Q: What surface of the target does the binder cover?

A: The target is a DUF1398 domain-containing protein from Pseudomonadota. The binder, a 94-residue minibinder, covers a strand surface rich in aromatic residues, the neighbouring helices and the C-terminal tail. All structures and binding changes here are computed, not measured.

Q: These are the sequences.

Target: MDYRRGETTYYFANGSSIRHVFETDEALIAADFDAKLIQEAILAAQSGQVMYPLFKALTFQAGCIGYHVWISGKNVQYFGRLGESHTEKFPV

Starting binder: PYSEKEKEEIRKILEEILKLYEDYKAEVEGDIIDEEFEELERKVKEKIEKLPEELREKYERSKNQAYAIFDRYMAKSIVMLLIVAINDLLEEVN

Backbone model:
Amino acid sequence: MDYRRGETTYYFANGSSIRHVFETDEALIAADFDAKLIQEAILAAQSGQVMYPLFKALTFQAGCIGYHVWISGKNVQYFGRLGESHTEKFPV
Amino acid sequence: PYSEKEKEEIRKILEEILKLYEDYKAEVEGDIIDEEFEELERKVKEKIEKLPEELREKYERSKNQAYAIFDRYMAKSIVMLLIVAINDLLEEVN
Repeated sequence: MDYRRGETTYYFANGSSIRHVFETDEALIAADFDAKLIQEAILAAQSGQVMYPLFKALTFQAGCIGYHVWISGKNVQYFGRLGESHTEKFPV
Repeated sequence: PYSEKEKEEIRKILEEILKLYEDYKAEVEGDIIDEEFEELERKVKEKIEKLPEELREKYERSKNQAYAIFDRYMAKSIVMLLIVAINDLLEEVN
């Protein structure tokens, strides 16, 4: 299985966006979107147990293909391949 | 709840932190977690330690989340999220 370079764009509601370049194997992203696994990864992040890039890998295991960080909206919206979504507010 | 004197001291600390973040965002070129970013975080940490535990814990959760969702090449995005967190703490105190 070949390693490939990818790119994900993150959007902010205030008109800005963040483009992130990463290398991934598409097979590492689980077929099914699992919002419960995303929530577990978020709790681990907020407690300081995981950081980038481990957090990103956990979202792939949950079937998440990317996420939007809405800084002015104070939330992160996670997406699956079929348009599934899970929205998590900032902890403050 | 905090006394009015305590609130004033907390607001001063939070405003100092906000100035550190705003100055970094406005003046520093580049977008990587490097020595200059680490010096910013050290200065912020010194001020965060003066806050009541409840406020420190809320800040720390926001910081931990920022370091999880943004990579090391998105230092200003981390700062932008933390500016929002500090403003939310200011509103809570006000």

Each step mutates the parent sequence, the best binder so far. Mutated residues are the binder's, and those they touch are the target's.

The first step is Ile69 to Lys with Asp71 to Leu, both in a loop. Ile69 lies against Phe55, Tyr67 and Val69; Asp71 touches Tyr52 and hydrogen-bonds to His20. My colleague expects weaker binding. Do you?

A: Yes, predicted binding is far worse, with no reliable placement. Burying a charge and removing a hydrogen bond could each be costly.

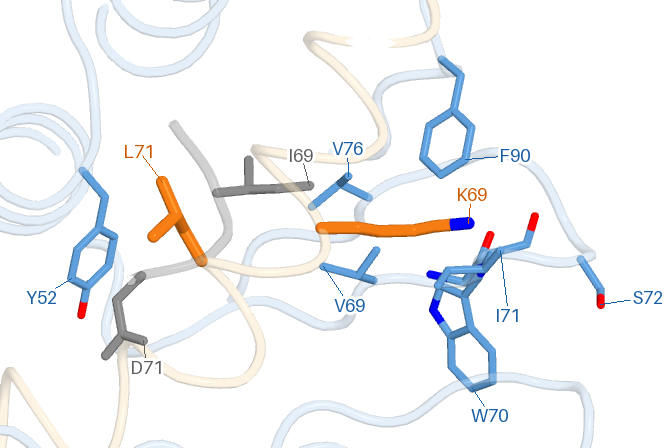
Ile69 to Lys and Asp71 to Leu, overlaid on the parent's pose near target Tyr52 and Val69, with old side chains gray, new ones orange and target residues blue. Only one of the repeated predictions is pictured each time, with dashes for its possible hydrogen bonds; the description keeps to bonds found in a majority of the models.

Q: Helical Tyr67 touches Met51 and pairs backbones with Tyr52. Does Tyr67 to Ile, with Asp71 to Phe, improve the fit?

A: No, modelled binding worsens greatly, and the pose is uncertain. Branched isoleucine may disturb the backbone pairing, or phenylalanine may crowd the loop.

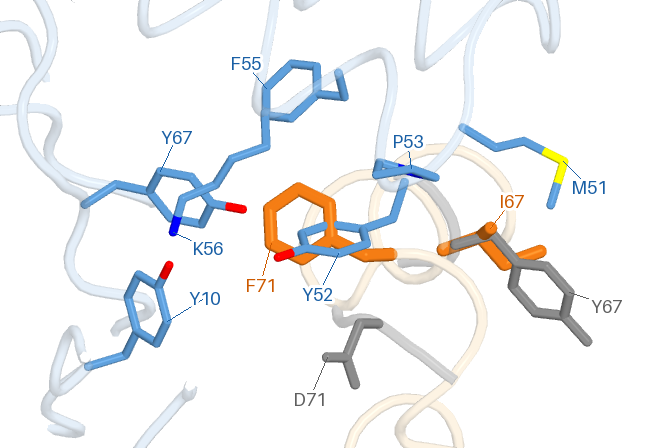
Tyr67 to Ile and Asp71 to Phe on the parent's pose, near target Met51 and Tyr52.

Q: Helical Ser77 grazes Phe12 and Ile71. Is Ser77 to Ile, with Asp71 to Leu, favourable or unfavourable?

A: Strongly unfavourable in the prediction, with no dependable pose. Loss of the binder's Asp71 is a recurring suspect, though never tested alone.

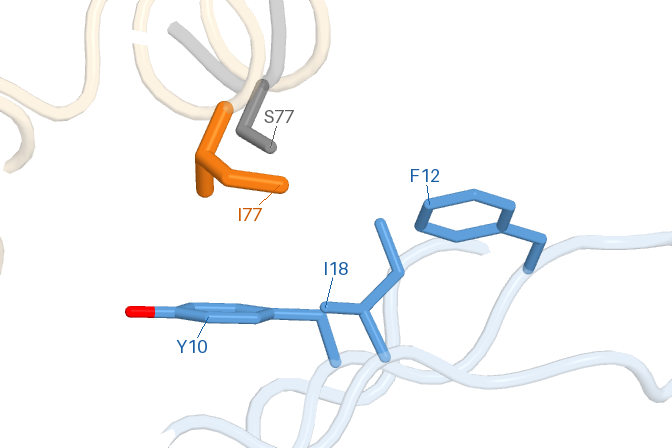
Ser77 to Ile near target Tyr10, Phe12 and Ile18.

Q: Helical Lys58 and Leu89 both brush Val92. Is my colleague right that Lys58 to Phe with Leu89 to Asp binds more poorly?

A: Yes, far more poorly as modelled, without a settled pose. Such faint contacts do not explain it.

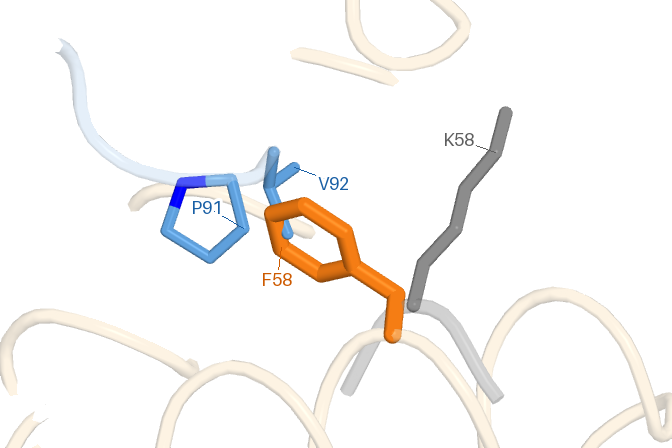
Lys58 to Phe on the parent's pose, near target Pro91 and Val92.

Q: Does Ile69 to Arg, at the Phe55 contact, with Ser77 to Ala, near Phe12, improve complementarity?

A: No, predicted binding drops sharply and no clear complex forms. Like lysine, arginine probably suits that hydrophobic patch badly.

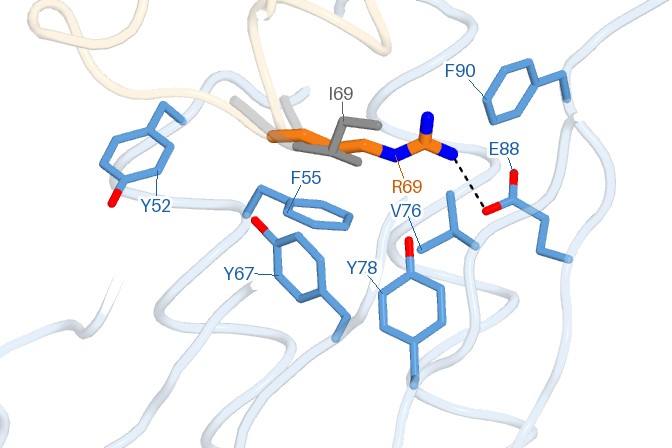
Ile69 to Arg among target Phe55, Tyr67 and Tyr78.

Q: Helical Ala68 meets Ala45 and Phe55, and helical Leu81 meets Phe90. How would you class Ala68 to Lys with Leu81 to Asn?

A: As very unfavourable by computation, with placement unresolved. Both put polar groups at nonpolar contacts, so either could be responsible.

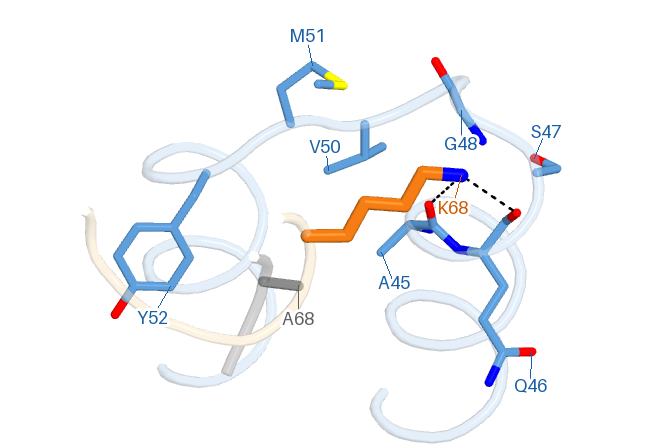
Ala68 to Lys near target Ala45, Val50 and Met51.

Q: My colleague expects Ala68 to Gly with Asp71 to Asn, beside Phe55 and Tyr52, to weaken binding. Does it?

A: Yes, greatly, in a prediction lacking a trustworthy pose. Glycine may loosen the helix, while asparagine keeps aspartate's shape but loses its charge.

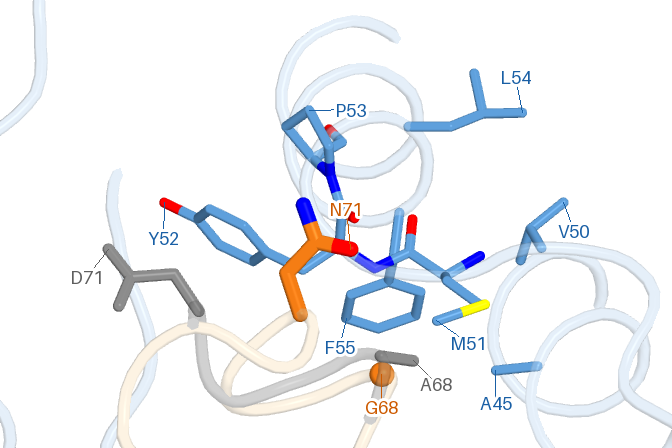
Ala68 to Gly and Asp71 to Asn on the parent's pose, near target Ala45, Tyr52 and Phe55.

Q: Helical Ser62 skims Pro91 and Val92. Does Ser62 to Gly with Ile69 to Arg fit better?

A: No, computed binding is much worse, and docking is uncertain. A charge at binder position 69 is again the likely problem.

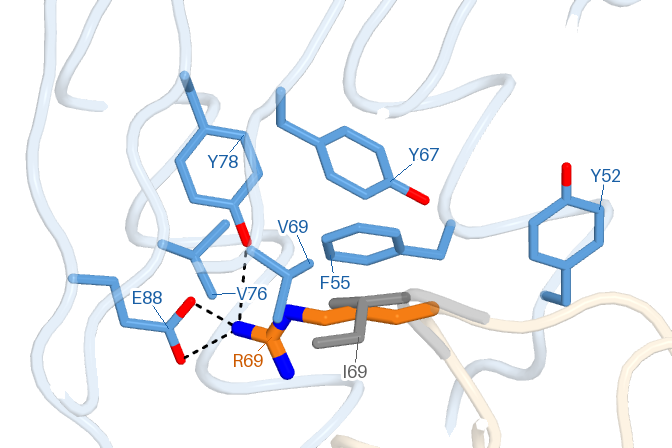
Ile69 to Arg near target Phe55, Tyr67 and Val69.

Q: Helical Arg61 rests on Pro91, and helical Ala85 grazes Val92. Is Arg61 to Glu with Ala85 to Ile favourable?

A: It is predicted to be highly unfavourable, with no firm pose. Glutamate might repel the target's terminal carboxylate, or isoleucine might crowd the tail.

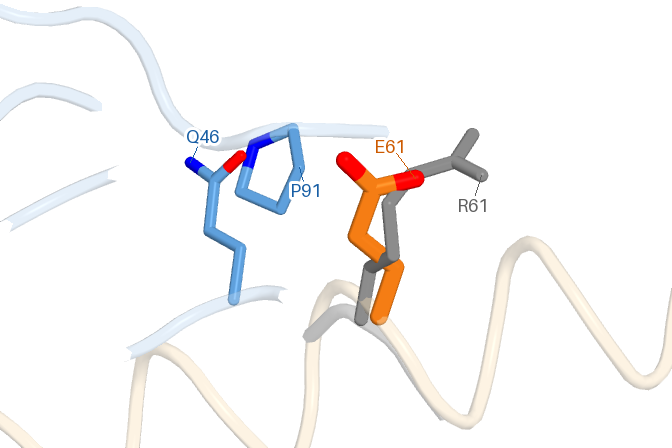
Arg61 to Glu on the parent's pose, near target Gln46 and Pro91.

Q: By that same tail, does Arg61 to His with Ser62 to Gly bind more poorly, as my colleague thinks?

A: Yes, modelled binding is far poorer and the arrangement doubtful. Histidine lacks arginine's reach, and glycine may destabilise the helix.

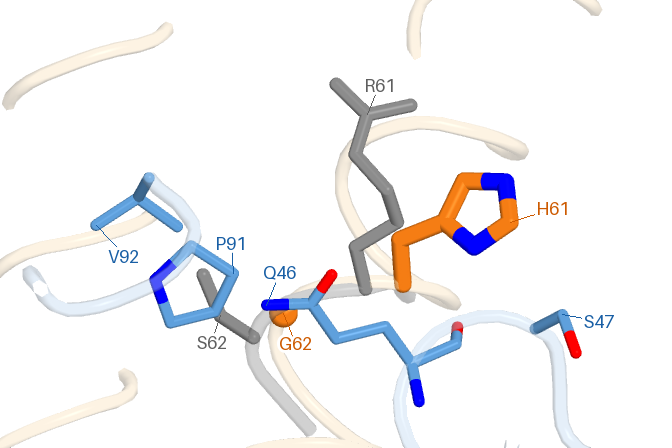
Arg61 to His and Ser62 to Gly near target Gln46, Pro91 and Val92.

Q: Leu81 touches Phe90; helical Asp88 touches Val92 and forms a salt bridge with Lys74. Does Leu81 to Met with Asp88 to Glu improve complementarity?

A: Yes, predicted binding improves, and this becomes the parent sequence. Those contacts persist, while binder Lys58 gains target Val92 and binder Arg61 gains target Gln46. Longer, flexible side chains of similar chemistry may let the helices settle better, though neither mutation is isolated.

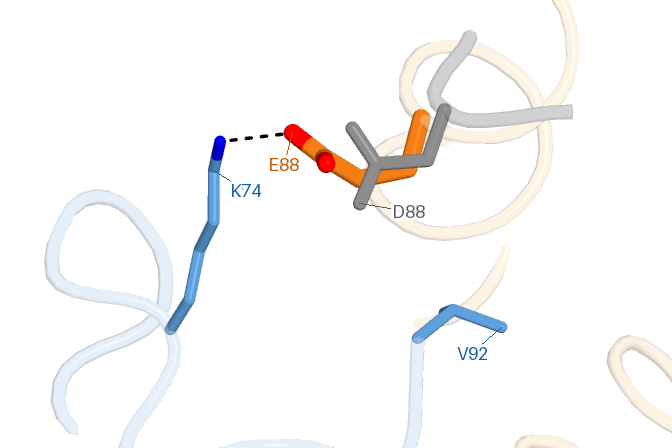
Asp88 to Glu beside target Lys74 and Val92.

Q: In the loop, Phe70 touches Val69 and Met74 now touches His20. Is Phe70 to Met with Met74 to Thr favourable or unfavourable?

A: Markedly unfavourable as computed. Thr74 keeps His20, but Met70 only brushes Tyr10 and Tyr52. Binder Tyr67 loses target Met51 and the backbone bond to Tyr52, and binder Lys58 loses target Val92. The ring may help hold the loop in place.

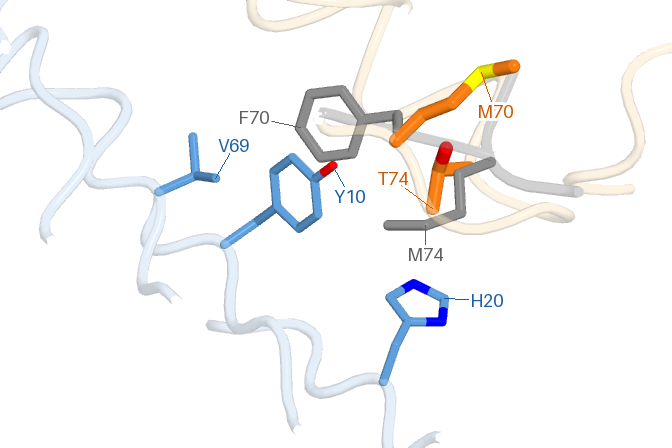
Phe70 to Met and Met74 to Thr near target Tyr10, His20 and Val69.

Q: Helical Asn64 touches Gly48 and hydrogen-bonds to Gln46's backbone; Ala68 meets Ala45, Met51 and Phe55. My colleague doubts Asn64 to Lys with Ala68 to Arg. Is binding weaker?

A: Much weaker by prediction, with no credible pose. Long, charged side chains probably cannot fit so close to the target's helix.

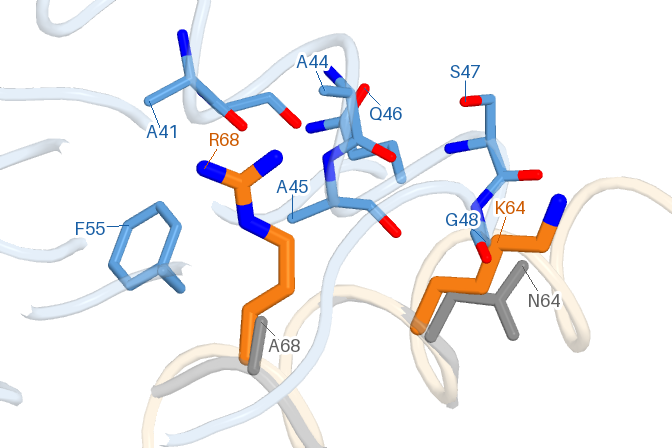
Asn64 to Lys and Ala68 to Arg on the parent's pose, near target Ala45, Gln46 and Phe55.

Q: Helical Gln65 hydrogen-bonds to Gln46, and helical Met80 touches Phe12. Does Gln65 to Arg with Met80 to Ile improve the interface?

A: No, modelled binding falls steeply, leaving placement uncertain. Arginine may bring charge into nonpolar surroundings, or branched isoleucine may fit poorly.

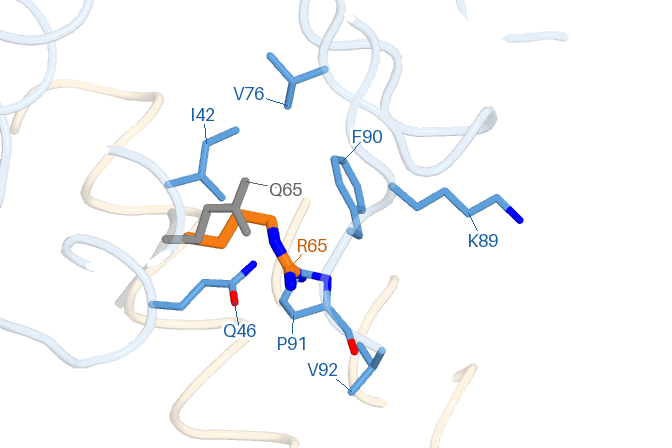
Gln65 to Arg on the parent's pose, near target Ile42, Gln46 and Pro91.

Q: At those same Gln46 and Phe12 contacts, how would you class Gln65 to Met with Met80 to Glu?

A: As favourable in the prediction, making it the parent sequence. Met65 gives up the hydrogen bond but nestles among Ile42, Ala45, Gln46, Phe55 and Pro91. Glu80 touches Phe12 and Ile71. Binder Ser77 gains target Phe12, while binder Ala68 loses target Ala45. Filling a largely hydrophobic pocket plausibly helps, but the two mutations share the result.

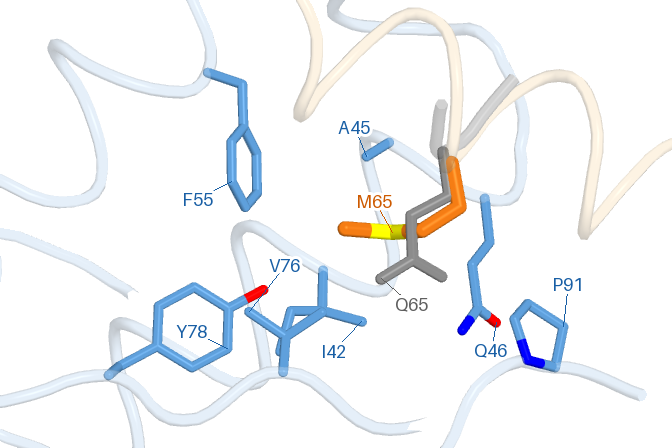
Gln65 to Met among target Ile42, Ala45, Phe55 and Pro91.

Q: Met74 now touches Tyr10, and Glu88 bridges to Lys74. Does Met74 to Arg with Glu88 to Gln bind more poorly, as my colleague suspects?

A: No, predicted binding is comparable, so the parent sequence stays. Arg74 keeps Tyr10 and hydrogen-bonds to His20; Gln88 keeps Val92 and trades the salt bridge for a hydrogen bond. The changes may offset each other, or both be mild.

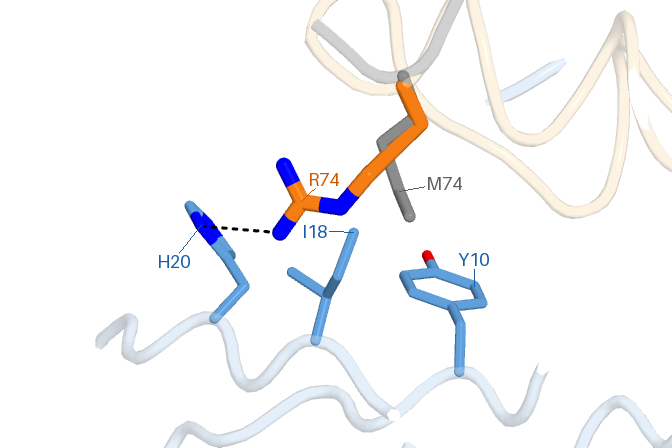
Met74 to Arg near target Tyr10, Ile18 and His20.

Q: Asn64 still bonds to Gln46, while Asp71 now only touches Tyr52. Does Asn64 to Asp with Asp71 to Ser improve the fit?

A: No, computed binding is far worse, without a convincing pose. Aspartate cannot donate a hydrogen bond as asparagine can, and serine may support the loop less well.

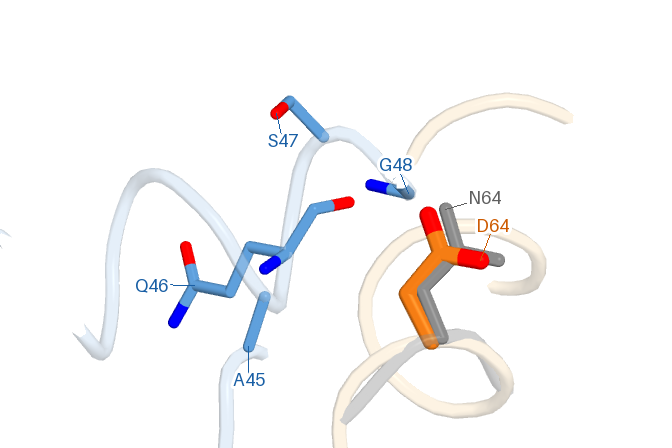
Asn64 to Asp on the parent's pose, near target Gln46 and Gly48.

Q: Phe70 now meets Tyr10, Val69 and Ile71, and Leu89 meets Val92. Is Phe70 to Tyr with Leu89 to Glu favourable or unfavourable?

A: Neither; it looks neutral as modelled and is not kept. Tyr70 retains only Tyr10, Glu89 has no stable contact, and binder Glu88 loses target Val92. Perhaps in compensation, binder Arg61 hydrogen-bonds to target Val92's backbone and binder Val84 reaches target Phe90.

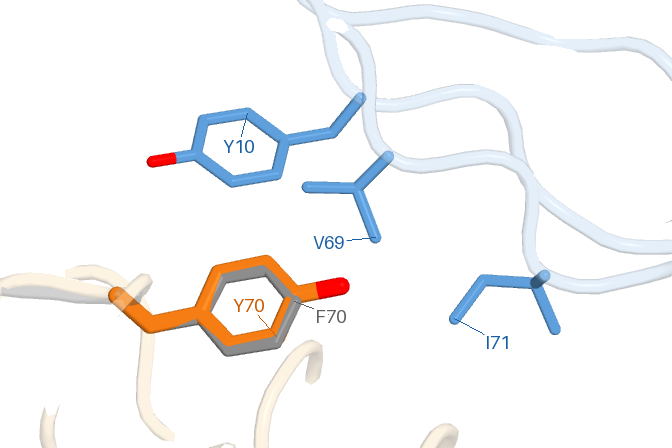
Phe70 to Tyr near target Tyr10, Val69 and Ile71.

Q: Arg61 touches Gln46 and Pro91, and Asp71 touches Tyr52. My colleague thinks Arg61 to His with Asp71 to Arg weakens binding. Does it?

A: Yes, severely, in a prediction with no secure pose. Either could be responsible, since every variant at these positions fares badly.

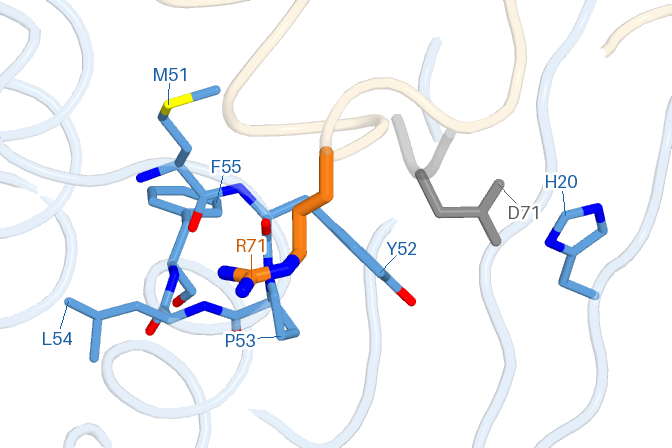
Asp71 to Arg on the parent's pose, near target His20 and Tyr52.

Q: Which design is best overall?

A: The one carrying Gln65 to Met, Met80 to Glu, Leu81 to Met and Asp88 to Glu. It is predicted to bind better than the start, with a confidently modelled interface.

Final binder: PYSEKEKEEIRKILEEILKLYEDYKAEVEGDIIDEEFEELERKVKEKIEKLPEELREKYERSKNMAYAIFDRYMAKSIVEMLIVAINELLEEVN

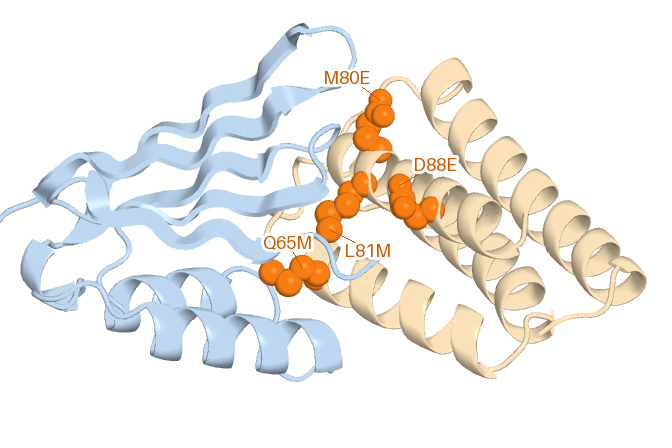
The final complex, with target pale blue, binder pale orange and changed side chains as orange spheres.

Q: What does this target want from a binder?

A: The predictions favor hydrophobic side chains at binder positions 65 and 69, around target Phe55, with small Ala68 between them and a flexible nonpolar residue at 81 against target Phe90. They favor an aromatic ring at 70, Asn64 and Tyr67 bonding to the target's backbone, and keeping Arg61 and Asp71. Binder position 88 suits glutamate or glutamine facing target Lys74, while 74, 80 and 89 can accept charge.

They disfavor long, positively charged side chains at 64, 65, 68 and 69, and glycine in that helix. Because every step pairs mutations, these preferences for individual positions remain inferences.